# Substitutions in a minibinder for a bacterial response regulator receiver protein

The target is a bacterial response regulator receiver protein.

Target sequence: MEKKSILIIDDDPLTCTVIKNHLRNSMYTSTCLRKGTTASELLFRTPDDFSLIFLDRVLPDIDSSALLKSLKTHPTLRAIPVIMITANAEKSEKINAFQNGIYDLLMKPLDKKLLLLVIKRALEDSRNLVLC

Starting minibinder: QEKLIKKLKKAADKSDDYFTMYRIIARLASLPPKNLEKLEKLAERALKAMAKLEKKLSEEEKAEAKPTDKDIVVEAFRGNVAKGKAQ

Co-folded model of the target and the binder:
């Protein structure tokens, strides 16, 4: 079984540390990027490199919703499940995120059991191209 | 796309799993509003299935089962259906 590579887009280094710690004994590898522009450039240059994306709702340089929309209109990248992470979100913001194509949303602080469960489900669903 | 819609209908026909129905609603909610009116029957089937399966789940199982309340994805879908009907 090939290891699955996960991209984490969040400017908070604590988020990266927490997720990497939760994944330590898993079959997953992860890469952290702090800026949406850097993440967009990498994803568009190497669209086959990542199997799952964690996307923080608030980024320092670009609108995360705009990044999400660009990924979901791309012929290859749209198949990658995007899990949004956030410390807070209004109900309308959660609704909008699902309308823009996120797989699901996780609230900080990130629980290990829930994180691993959502990753497993998202990767399983992406293989079928039905539910992601 | 027609291929995706066929796969979603097949998943709804073959599954009695609560989370599969939740994922079907979430996926439908992300489709362009113009496409959703003709998918309402599929969505209502998934919603009925979720309601039946939810009655079988304990409160603990519901809390452990998903990160987002089903009402969020249901409202996302219904809001986009309304937008499509207004067009």
């Amino acid at each position: 079984m090939e290891k699955k590579s996960i991209l984490i887009i969040d400017d908070d280094p604590l988020t990266c540390t927490v997720i990497k710690n939760h994944l330590r004994n898993s079959m997953y590898t992860s890469t952290c990027l702090r800026k949406g522009t850097t993440a967009s450039e990498l994803l568009f240059r190497t669209p086959d490199d990542f199997s799952l994306i964690f996307l923080d709702r608030v980024l320092p340089d670009i609108d995360s919703s705009a990044l999400l929309k660009s990924l979901k209109t791309h012929p290859t990248l749209r198949a990658i499940p995007v899990i949004m992470i956030t410390a807070n979100a209004e109900k309308s913001e959660k609704i909008n995120a699902f309308q823009n194509g996120i797989y699901d949303l996780l609230m900080k602080p990130l629980d290990k059991k829930l994180l691993l469960l959502v990753i497993k489900r998202a990767l399983e669903d992406s293989r079928n191209l039905v539910l992601c | 796309q027609e291929k995706l819609i066929k796969k979603l209908k097949k998943a709804a026909d073959k599954s009695d799993d609560y989370f599969t129905m939740y994922r079907i609603i979430a996926r439908l909610a992300s489709l362009p509003p113009k496409n959703l009116e003709k998918l309402e029957k599929l969505a209502e089937r998934a919603l009925k299935a979720m309601a039946k399966l939810e009655k079988k789940l304990s409160e603990e199982e519901k809390a452990e089962a998903k990160p987002t309340d089903k009402d969020i994805v249901v409202e996302a879908f219904r809001g986009n259906v309304a937008k499509g009907k207004a067009q």

All structures and binding outcomes here come from prediction rather than experiment.

## L4K + E64R + P67K + A76Q

In the starting design, our initial template, binder L4 rests on target V130 and E64 grazes L117. Binder P67 sits against target D104, L106, L114 and V118, while A76 meets I95 and hydrogen-bonds through its backbone to Q99.

The variant scores far below the template and has no reliable docked structure. Burying a lysine in the largely nonpolar site around P67 may be costly, though any of the substitutions could contribute.

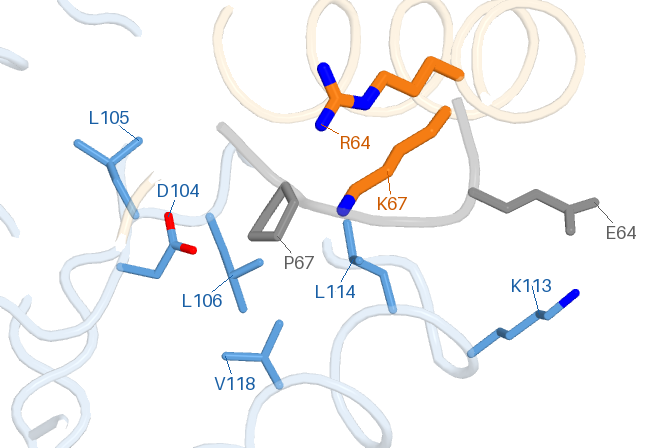
P67K and E64R overlaid on the template's pose near target D104, L114 and V118, with old side chains gray, new ones orange and target residues blue. Only one of the repeated predictions is pictured each time, with dashes for its possible hydrogen bonds; the text follows the consensus of the predictions, so the two can differ.

## R23E + I24F + I72F + E75S

On binder helix 2, R23 hydrogen-bonds to the backbone of target Y103 and lies against Y103 and L131; I24 brushes L131. On helix 5, I72 nestles among target K91, K94, I95 and F98, and E75 pairs with K91 and touches I95.

A large predicted loss follows, again with uncertain docking. Glutamate cannot donate arginine's hydrogen bond, serine cannot form a salt bridge, and phenylalanine may crowd the site that I72 fills.

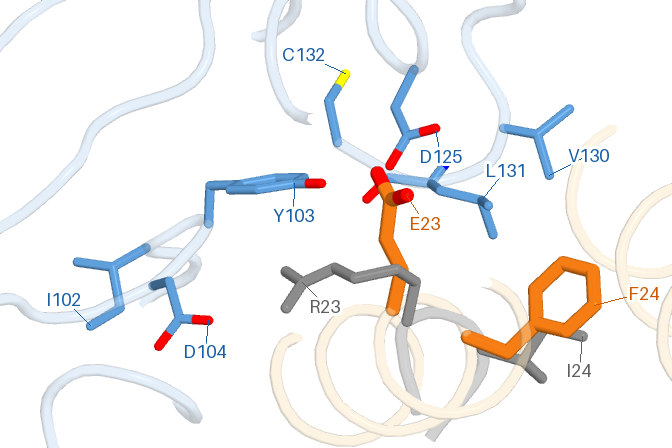
R23E and I24F overlaid on the template's pose near target Y103, D125 and L131.

## E2K + T20V + A26V + R45K

Binder A26 touches target F98, and T20 only skims L131. E2 and R45 have no lasting contact.

This variant is expected to enhance affinity and becomes the template. Binder V26 stays on F98, V20 still skims L131, and the new lysines remain off the interface. Elsewhere, binder R27 reaches target C132, while L8, Y22 and P67 lose contacts with V130, D104 and L106, respectively. Valine's extra nonpolar surface may suit the F98 ring, but its effect is not isolated.

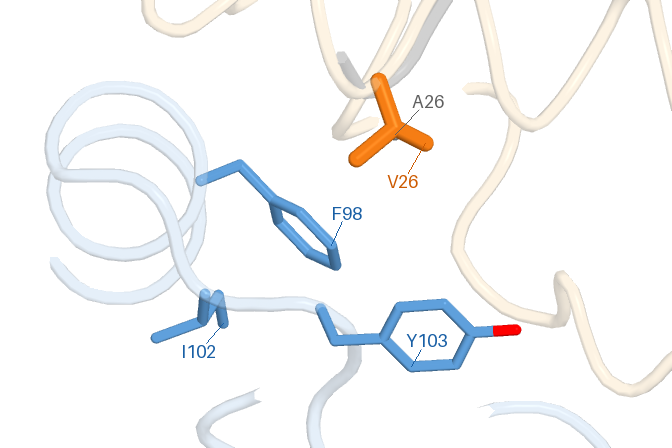
A26V beside target F98, I102 and Y103.

## R23L + R27K + A29V + E64V

Binder R23 hydrogen-bonds to target Y103 and contacts L131, R27 touches C132, and A29 lies at the edge of F98 and Q99. On helix 4, E64 forms a salt bridge with target R121.

These substitutions are predicted to weaken binding sharply, and the binder shifts position. Binder L23 meets target Y103 and D125, K27 meets L129, V29 meets F98 and Q99, and V64 meets L117. The added packing apparently cannot make up for the lost hydrogen bonds and salt bridge.

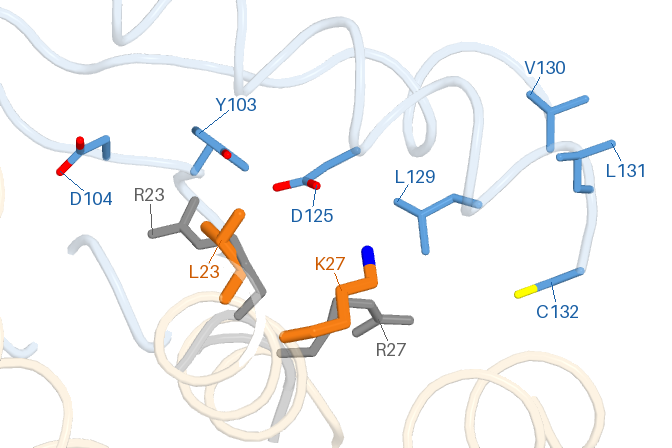
R23L and R27K near target Y103, D125, L129 and C132.

## K7R + E60D + A63I + P67A

Binder K7 is in marginal contact with target N128 and V130. On helix 4, E60, A63 and P67 have no persistent partners in this template.

The result is a predicted gain, and all these substitutions carry forward. Binder R7 settles on target V130, although R27 leaves C132. D60 forms a salt bridge with target K113 and touches L117, I63 lies along K113, and A67 meets L114. Helix 4 probably benefits from matching both lysine's charge and the nonpolar surface around it.

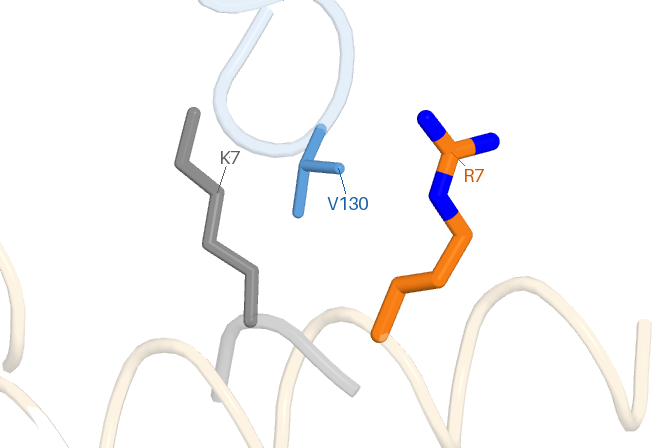
K7R beside target V130, with the old binder overlaid on the new pose.

## Q1S + K14E + E37D

Binder Q1, K14 and E37, at the N-terminus and in helices 1 and 3, have no stable contact with the target.

The variant scores above the template and replaces it. The new residues also stay off the interface, so contacts do not explain the gain.

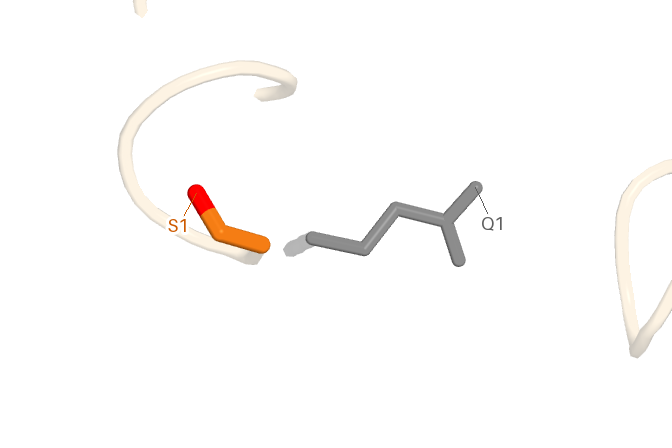
Q1S, with no target residue near enough to draw.

## L4F + I72V + A76Q

Binder L4 contacts target V130, I72 sits among K91, K94, I95 and F98, and A76 fits against I95 and Q99.

The combination is expected to reduce affinity, so the template stays. Binder F4 keeps V130 and Q76 contacts I95, F98 and Q99, but the shorter V72 no longer reaches K91 or F98. Binder V26 also loses F98, N80 loses its packing on Q99, and R23 gives up a salt bridge with D125. Despite new hydrogen bonds from R23 and R27 to the target backbone, a poorer fit around F98 may decide the outcome.

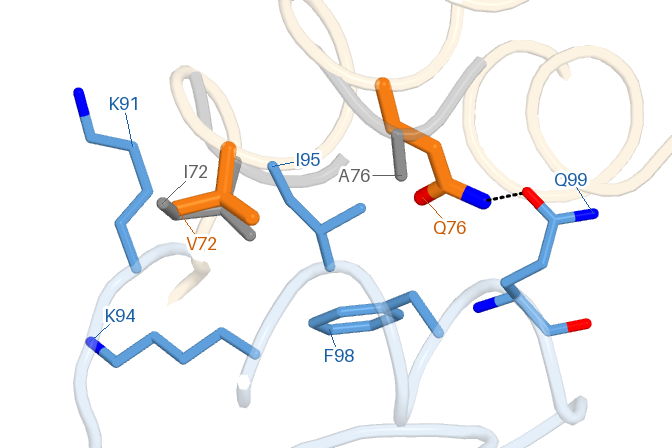
I72V and A76Q against target K91, K94, I95, F98 and Q99.

## Y18P + I63A + E64R + E75A

Binder Y18 is off the interface. I63 lies on target K113 and L117, E64 touches L117 and pairs with R121, and E75 touches I95 and pairs with K91.

The variant scores below the template. Binder R64 finds a new salt bridge with target D104, and D17 takes over R121. However, A63 loses contact, D60 leaves L117, and A75 retains only I95. Reduced packing and the missing K91 bridge are plausible causes, and proline may also disturb helix 2.

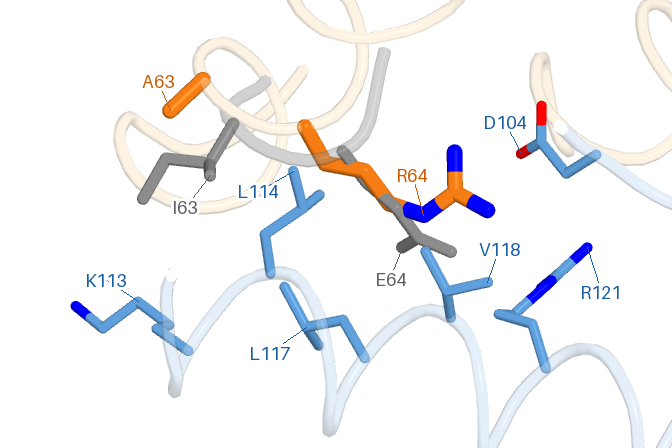
E64R and I63A near target D104, K113, L117 and R121.

## R7F + E64R + D69E

Binder R7 rests on target V130, and E64 contacts L117 and R121. D69, in the loop before helix 5, pairs with target K94 and touches F98.

Predicted binding is essentially unchanged, and the template is kept. Binder F7 spreads over target N128, V130 and L131, while E69 preserves both of its partners. R64 again pairs with D104 as D17 takes R121, which may offset the original bridge. This suggests that the previous variant's loss came mainly from substitutions other than E64R.

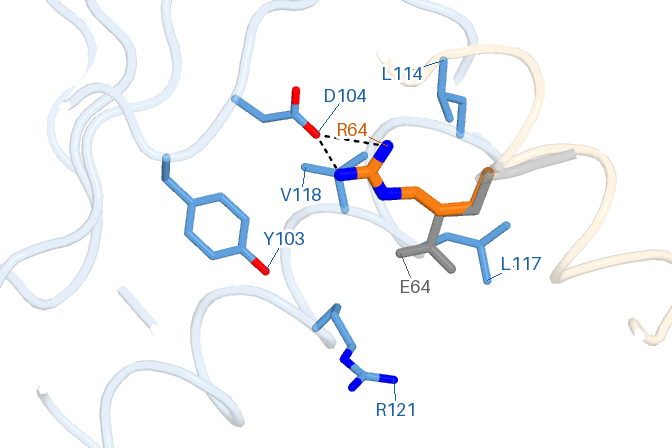
E64R among target D104, V118 and R121.

## F19D + V26L + E64F + D69L

Binder F19 lies against target R121 and V26 against F98. E64 and D69 form salt bridges with target R121 and K94, respectively.

The variant is predicted to impair binding severely, and no dependable binding mode emerges. Replacing both acids with hydrophobes removes their charge pairing, while aspartate probably cannot reproduce a phenyl ring's packing along arginine.

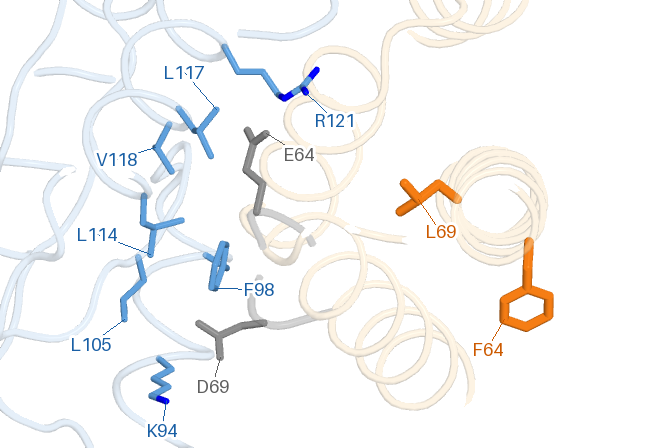
E64F and D69L overlaid on the template's pose near target K94, F98, L117 and R121.

## L4W + R7Y + F19Q + A76T

Binder L4 and R7 share target V130, F19 contacts R121, and A76 touches I95 and Q99, with a backbone hydrogen bond to the latter.

Here the predicted loss is large. Binder W4 only grazes target L129 and V130, Y7 moves to C132, and Q19 stays on R121. T76 keeps its packing but lacks the hydrogen bond. Binder V20 and R23 lose L131, R23 loses D125, and D69 comes close to the like-charged D104. The damage seems spread across the interface.

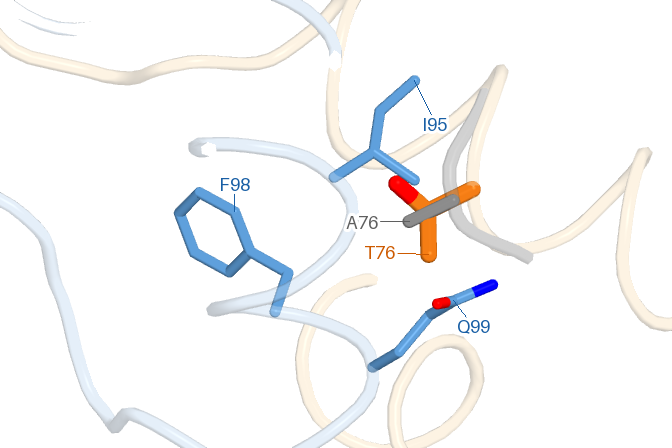
A76T beside target I95, F98 and Q99.

## S1Q + L4A + R7K

Binder S1 has no steady partner, while L4 and R7 on helix 1 both contact target V130.

The variant scores level with the template, which is retained. Binder Q1 remains free, K7 keeps V130, and A4 hardly reaches it. A large side chain at position 4 therefore appears dispensable.

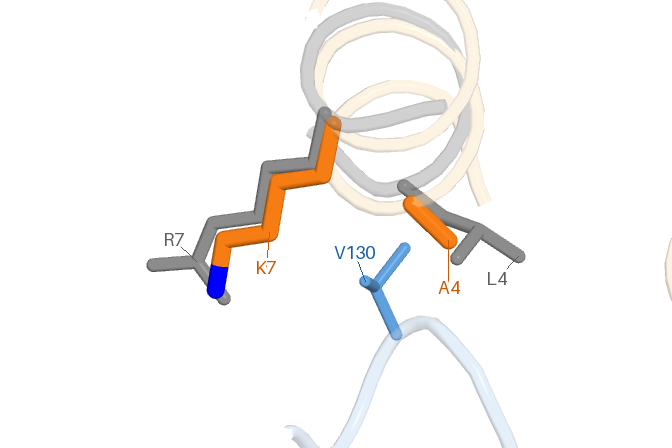
R7K and L4A beside target V130.

## F19L + E64I + I72T + A76L

Binder F19 and E64 both engage target R121, and E64 also touches L117. I72 and A76 sit along the target helix running through K91 and Q99.

These substitutions are expected to reduce affinity greatly. Binder L19 keeps R121, but I64 holds only L117, and T72 loses K91 and F98. L76 reaches F98 but lacks the hydrogen bond to Q99, and E75 leaves I95. A smaller, polar residue at 72 together with a bulkier one at 76 may seat helix 5 poorly.

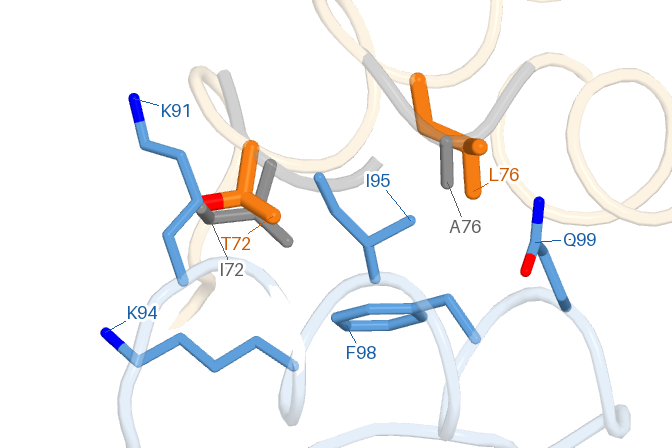
I72T and A76L against target K91, K94, I95, F98 and Q99.

## L8V + F19L + I72V + E75N

Binder L8 touches target V130 and F19 touches R121. I72 fills the site between target K91, K94, I95 and F98, beside the salt bridge from E75 to K91.

The variant falls far below the template in predicted binding, with no trustworthy placement. Every side chain shrinks and the charge facing K91 disappears, so several small losses may add up.

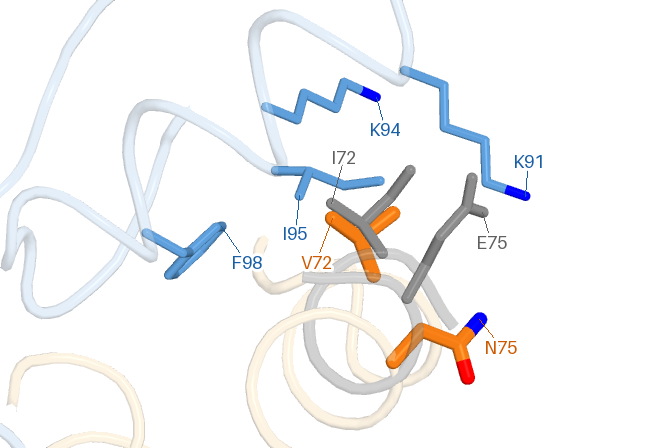
I72V and E75N overlaid on the template's pose near target K91, K94, I95 and F98.

## Y22L + I24V + E54S

Binder Y22 only brushes target F98 and D104, while I24 and E54 make no sustained contact.

No clear change in affinity is predicted, and the template stands. Binder L22 and S54 are off the interface, and V24 skims L131. Binder T68 gains a hydrogen bond to target D104, while V20 leaves L131 and the R23 and D69 salt bridges to D125 and K94 lapse. Those contacts thus appear replaceable.

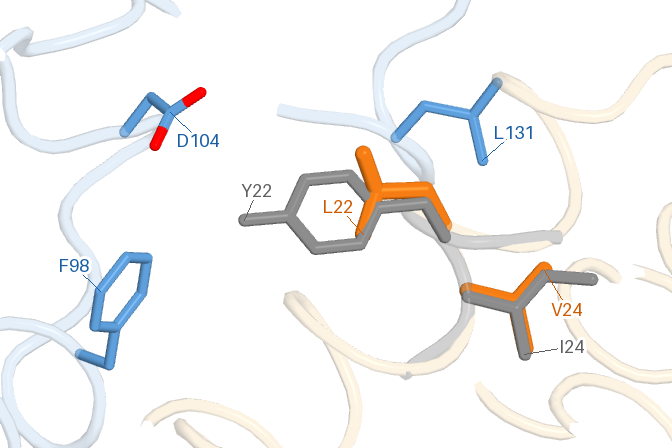
Y22L and I24V near target F98, D104 and L131.

## Y22N + D60A + E64D + A76E

Binder Y22 is at the fringe of target F98 and D104. D60 and E64 both touch L117 and pair with K113 and R121, respectively, while A76 sits against I95 and Q99.

Binding is predicted to weaken markedly, and the docking becomes unreliable. Alanine cannot pair with K113, aspartate may fall short of R121, and glutamate puts a charge against nonpolar I95. Their separate effects are unknown.

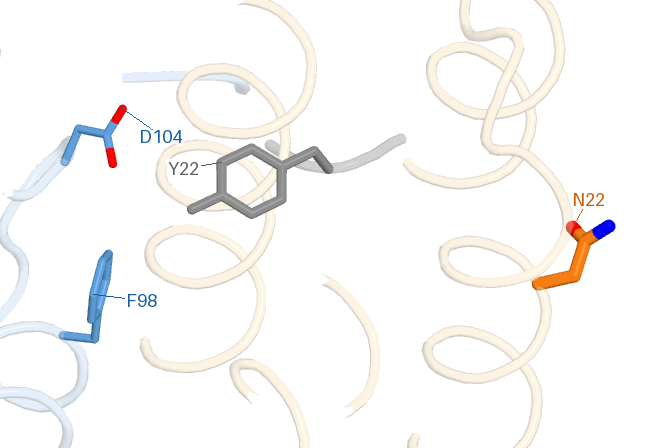
Y22N overlaid on the template's pose near target F98 and D104.

## The final design and what the predictions favor

The best design combines E2K + T20V + A26V + R45K, then K7R + E60D + A63I + P67A, then Q1S + K14E + E37D. It scores far above the start, with a confidently modelled interface.

Final minibinder: SKKLIKRLKKAADESDDYFVMYRIIVRLASLPPKNLDKLEKLAEKALKAMAKLEKKLSEDEKIEAKATDKDIVVEAFRGNVAKGKAQ

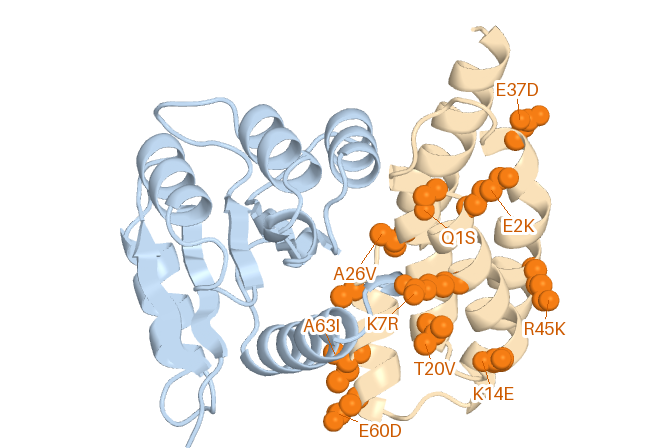
The final complex, with the target pale blue, the binder pale orange and side chains that differ from the start as orange spheres.

Because substitutions always come in groups, preferences at single positions are inferences. Around target I95 and F98, the predictions favor closely fitted nonpolar residues: binder V26, I72, V73 and a small A76. At the rim, binder E75 pairs with target K91 and N80 hydrogen-bonds to Q99. Every variant that replaces I72, E75 or A76 is a predicted loss.

Along target K113, L114, L117 and R121, they favor acids alongside nonpolar packing: binder D60 and E64 with I63, A67 and the aromatic F19. Arginine at 64 is tolerated in a variant where it pairs with target D104. Binder R23 suits the backbone of target Y103, while positions 4 and 7 near V130 are more forgiving.

The models argue against resizing I72, enlarging A76, replacing F19 or R23, and trading the interface acids for uncharged side chains.